Designing a minibinder against the EIIA enzyme of Lactobacillaceae

The chemical problem at this site is a mixed surface: nonpolar side chains lie among acids, histidines and exposed backbone, so a partner has to cover greasy patches while accommodating the polar groups beside them. The target is enzyme EIIA of the trehalose and glucose-specific phosphotransferase system from Lactobacillaceae. All structures here are computed, as is every judgment of whether a mutation strengthens, weakens or preserves binding.

Target sequence: MKKAPAGQLTAPVTGHYLPIEQVTDEVFASKAVGDGFAIVPDEMTNTINAPVDGVVSSIFPTKHAILIKTKQGVEVLIHMGIDTVELQGAPFEMQVEADFKVKAGEPLVTIDWAQLKAADKANTIMVVSSNATFTPAEPLPAAVTTDSVIGQFDLSAE

Starting binder: MARRRRVDLRRFIRAIWETYLGPLAQRVLKNPSVEVADAERGILTLRYEDEDGEIVRREIDFSEYPRDDYKAKFRELRRELERLR

The 85-residue binder meets the target mainly through its first helix, helped by the preceding loop and the second helix. Each step mutates the baseline, the best design so far, and is compared with it.

Step 1. F12V+P23L is predicted to bind much more weakly. In the binder's first helix, F12 rests on target A32 and P23 on target F60, but the variant has no reliable docking position. Valine may be too short to replace the ring, although either mutation could be responsible.

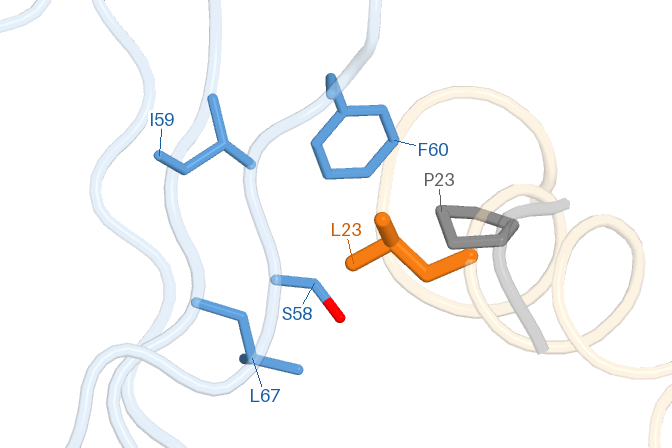
P23L beside target S58, I59, F60 and L67, with the old side chain gray, the new one orange and target residues blue. In every panel, a dashed line is a polar contact in that particular model; the text counts only contacts that most of the models share.

Step 2. V28N+T45A leaves predicted binding essentially unchanged. Binder positions 28, in the first helix, and 45, in the second strand, make no lasting target contact before or after, which probably explains the indifference. The starting design remains the baseline.

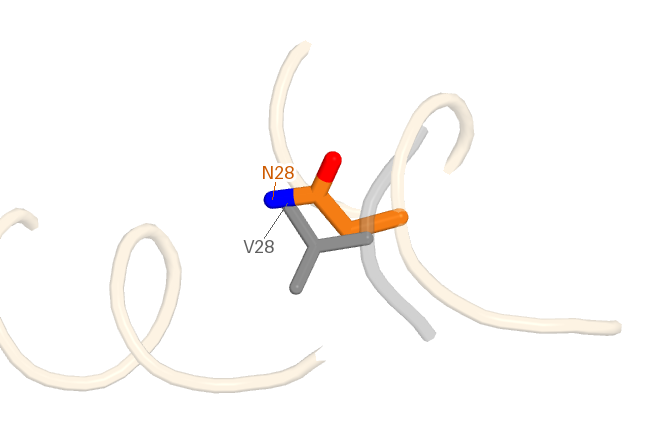
V28N, with no target residue near enough to draw.

Step 3. A15G+E18L+Y70V+R75D badly underperforms in silico. Binder A15, E18 and Y70 lie against target V27, V85 and A32, respectively, while R75 grazes target E158. The variant cannot be placed with confidence. Glycine may loosen the first helix and valine may leave a gap at the second, but the effects cannot be separated.

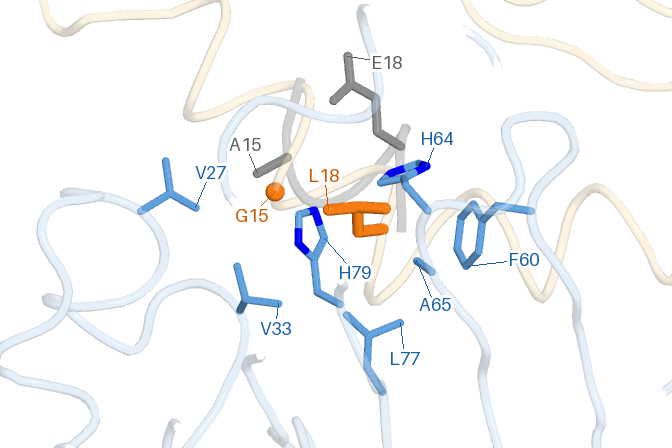
E18L and A15G among target V27, V33, F60, H64 and H79.

Step 4. Y20L is computed to be unfavorable. Binder Y20, on the first helix, packs against target V33, L67, L77 and S130 and hydrogen-bonds to the V33 backbone. With leucine, the docking becomes uncertain. Hydrophobicity alone seems insufficient here, perhaps because a branched chain covers the patch less well than a flat ring.

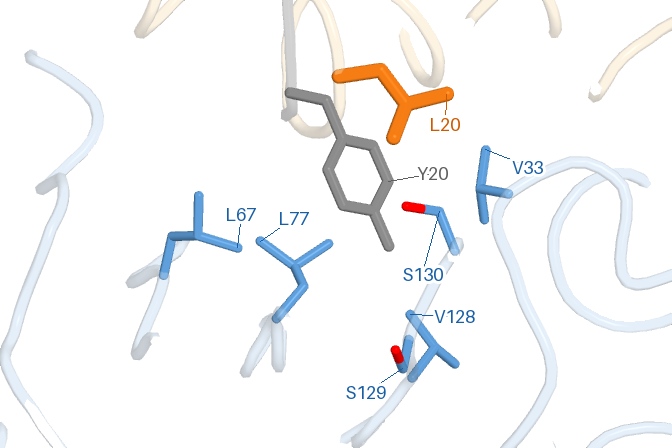
Y20L beside target V33, L67, L77 and S130.

Step 5. Y20T is predicted to destabilize the complex severely, and no dependable pose emerges. Threonine is much shorter than tyrosine and less suited to a helix, so it probably leaves the target's nonpolar patch unfilled.

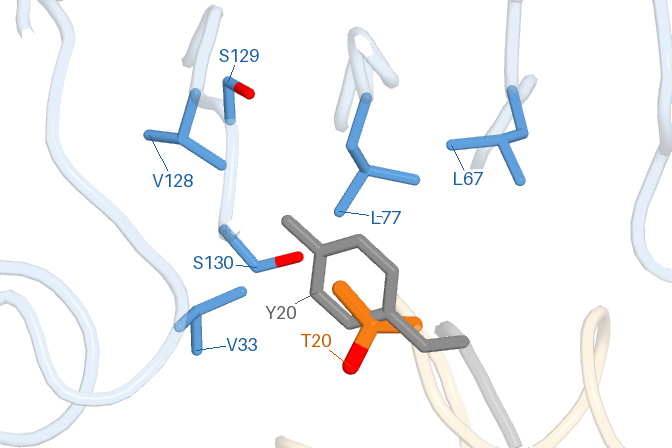
Y20T near target V33, L67, L77 and V128.

Step 6. With Y20N, the binder is predicted to bind far more weakly, again without a settled position. Asparagine can form hydrogen bonds, but its short polar side chain is presumably a poor partner for target V33, L67 and L77.

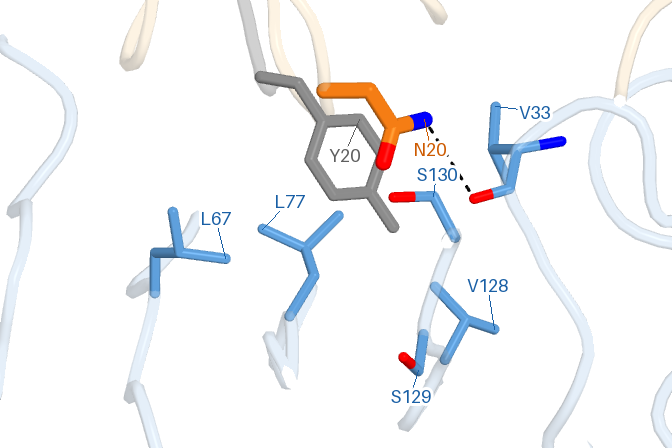
Y20N with target V33, L67, L77 and S130.

Step 7. R5G+A15I+Y20F+P23M is predicted to bind more tightly and becomes the baseline. Binder I15 keeps alanine's contact with target V27 and adds F28, while M23 keeps proline's contact with target F60 and adds S58. Binder F20 preserves the ring's packing without the backbone hydrogen bond, so the hydroxyl is dispensable in this combination. In the loop, G5 gives up only glancing contacts, and binder R11 now packs against target V27. Fuller nonpolar packing plausibly explains the gain, though no single mutation can claim it.

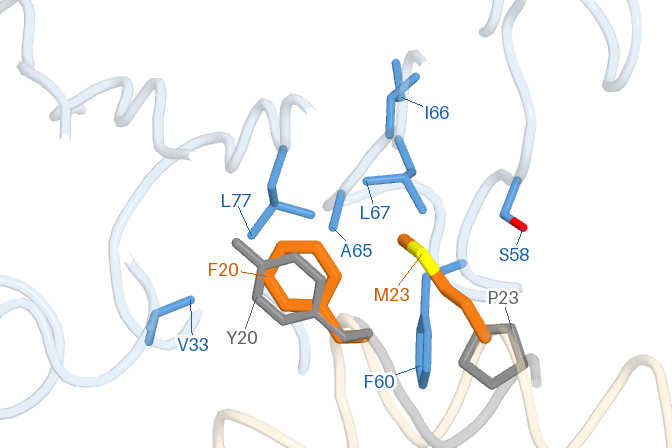
Y20F and P23M among target V33, S58, F60, L67 and L77.

Step 8. W17E+M23I is computed to be strongly unfavorable. In the first helix, binder W17 only brushes target F60, whereas M23 packs against it and S58. No trustworthy pose remains. Isoleucine may lack methionine's flexible reach, or losing tryptophan may disturb the binder's own fold.

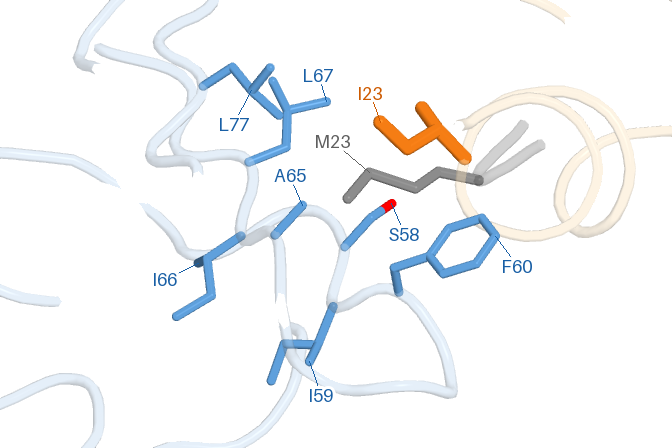
M23I, overlaid on the earlier pose, near target S58, F60, A65 and L67.

Step 9. V7M+E18S+F20H+Y70W underperforms in silico. Binder M7 still touches target V27, and S18 trades packing on target F60 for H64, to which it makes a backbone hydrogen bond. Binder H20 hydrogen-bonds to target S130 but loses L77, and W70 only skims target A32, where tyrosine packed. Binder T19 picks up target V33, but binder R11 and F12 lose their packing on target V27 and A32. The new hydrogen bonds apparently do not repay the lost packing.

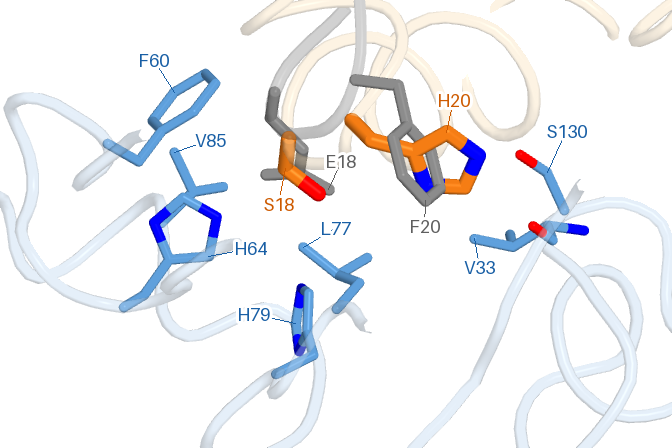
F20H and E18S with target V33, F60, H64, L77, V85 and S130.

Step 10. R14Q+T19Y+M23R+D50N is predicted to destabilize the complex greatly. In the baseline, binder R14 forms a salt bridge with target E86, T19 packs on target L77, M23 covers target S58 and F60, and D50 has no steady target partner. The variant's placement is uncertain. Removing an ion pair, enlarging a packed residue and putting charge against a nonpolar surface could each hurt.

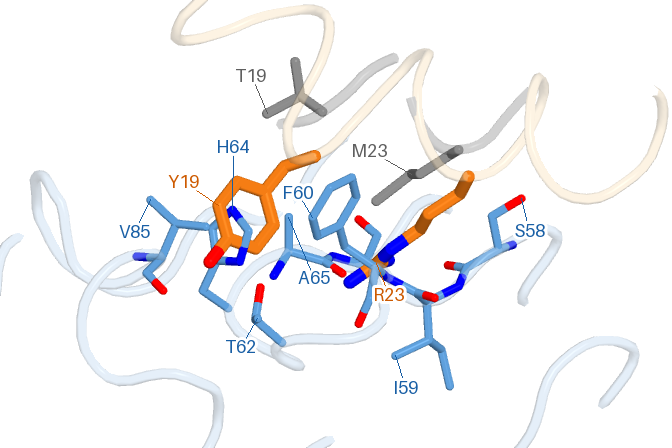
T19Y and M23R, superposed on the earlier pose, near target S58, F60, H64 and V85.

Step 11. For D8H+F12Y+G22L+F74Y, binding is predicted to be much weaker. Binder D8 sits near the like-charged target E26, F12 and F74 pack on target A32 and S130, and G22 makes no steady contact. Removing the repulsion looks sensible, yet the variant has no credible docking. The added hydroxyls or the leucine may not fit, but the contacts identify no culprit.

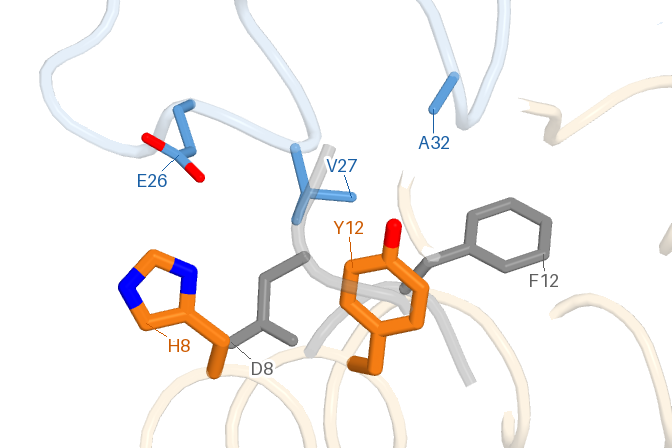
F12Y and D8H beside target E26, V27 and A32.

Step 12. T19Y+F20E is computed to be highly unfavorable and yields no reliable pose. Both binder positions originally pack against target L77. Glutamate would bring an unpaired charge to the nonpolar patch, while tyrosine might crowd it. T19Y also appears in step 10, but neither step isolates it.

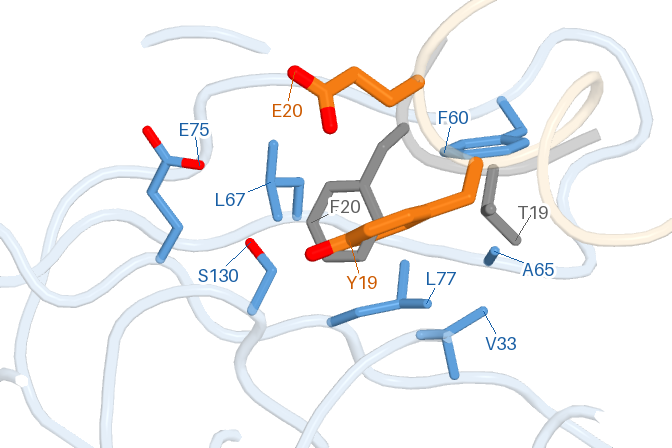
T19Y and F20E among target V33, F60, L67, E75 and L77.

Step 13. R14Y underperforms by a wide margin in silico, leaving the docking unresolved. Tyrosine cannot reproduce binder R14's salt bridge with target E86. With target D83 also nearby, this part of the first helix probably benefits from a positive charge.

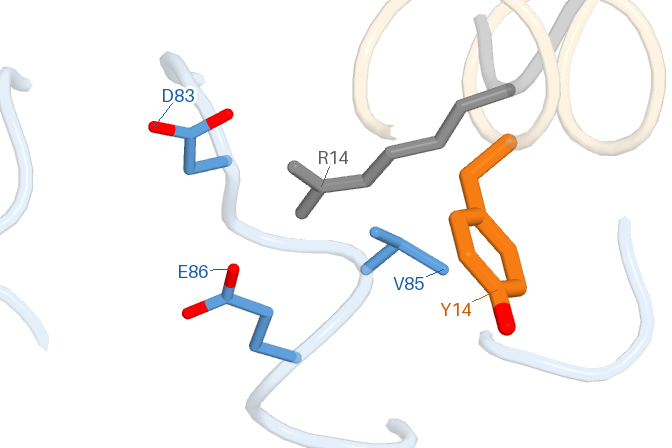
R14Y near target D83, V85 and E86.

Step 14. R11F is predicted to bind far more weakly. Binder R11, early in the first helix, pairs with target D25 and D83 and packs on target V27. The variant cannot be docked with confidence, perhaps because a rigid, nonpolar ring sits poorly among those acids.

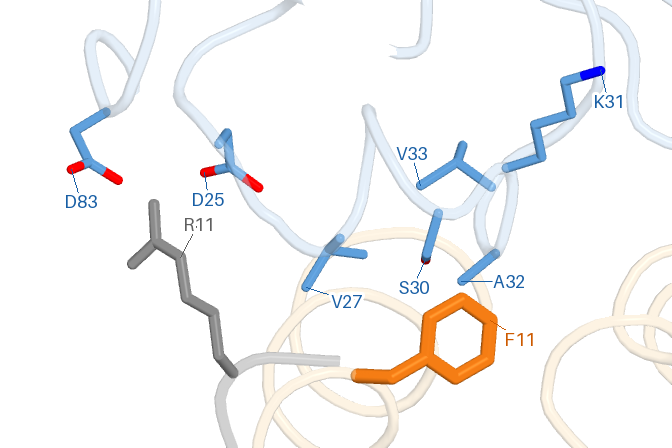
R11F, placed on the earlier pose, near target D25, V27, A32 and D83.

Step 15. F74H is predicted to stabilize the complex and is carried forward. On the binder's second helix, F74 packs against target S130; histidine instead hydrogen-bonds to the backbone of target A32 and packs on target V33. This single mutation suggests that the spot suits a compact ring able to satisfy an exposed backbone group.

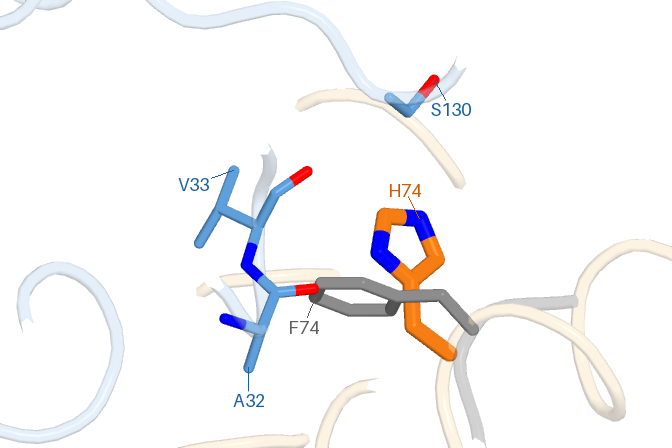
F74H with target A32, V33 and S130, the old binder overlaid on the new pose.

Step 16. R11N+R27Q outperforms the baseline by a large margin in silico and replaces it. Binder N11 gives up arginine's salt bridges and only grazes target V27. Binder Q27, at the helix's far end, brushes target S57 as well as S58. Elsewhere, binder E18 gains hydrogen bonds to target H64 and H79, F20 reaches target V128, and R14 loses its pairing with target E86. The helix may be seating better, though either mutation could drive that. The lost salt bridges at position 11 are evidently dispensable here, so their loss alone may not explain step 14.

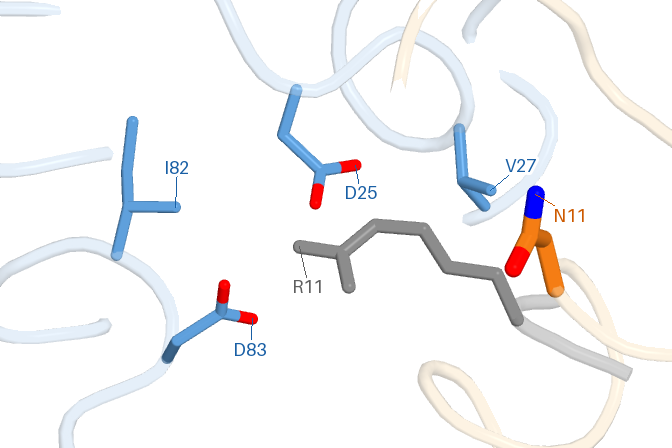
R11N beside target D25, V27, I82 and D83.

Step 17. R4E+G5A+N11Q+R75K is predicted to destabilize the complex markedly. Binder loop positions 4 and 5 lose faint contacts with target E26, while Q11 and K75 touch the target only lightly, as their predecessors do. Farther away, binder V7 loses target E26, F20 loses target V128, and H74 loses its backbone hydrogen bond. Repulsion between binder E4 and target E26, or the longer Q11, might shift the binder, but the local contacts explain little.

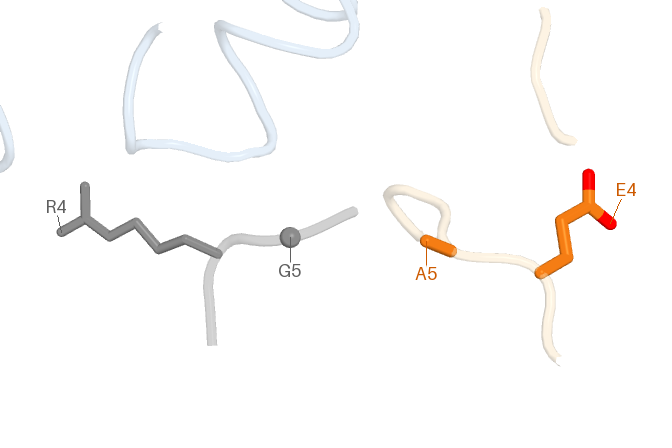
R4E and G5A, the old binder overlaid on the new pose, with no target residue close enough to show.

The best design is that of step 16, carrying R5G+R11N+A15I+Y20F+P23M+R27Q+F74H. It has a confidently modelled interface and is predicted to bind far more tightly than the start.

Final binder: MARRGRVDLRNFIRIIWETFLGMLAQQVLKNPSVEVADAERGILTLRYEDEDGEIVRREIDFSEYPRDDYKAKHRELRRELERLR

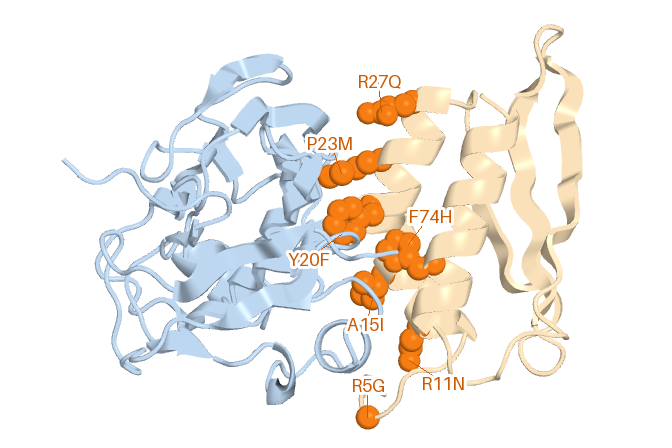
The final complex, with the target pale blue, the binder pale orange and side chains that differ from the start as orange spheres.

For this target, the predictions favor a helix with a continuous nonpolar face. Binder position 20 prefers a large aromatic ring against target V33, L67, L77 and V128. Methionine at 23 stretches across target S58, F60, A65, I66, L67 and L77, and isoleucine at 15 covers target V27 and F28, although neither is tested alone. Binder V7, F12, I16 and T19 fill out the packing.

Around that face, the predictions favor well-placed polar groups: binder H74 at the target A32 backbone, E18 at target H64 and H79, R14 now paired with target D83, and R78 with target E75. Small, neutral asparagine suits binder position 11, at least alongside Q27. The models argue against aliphatic, small polar or acidic residues at binder position 20, phenylalanine at 11 and tyrosine at 14, and suggest caution about adding hydrogen bonds at the expense of central packing.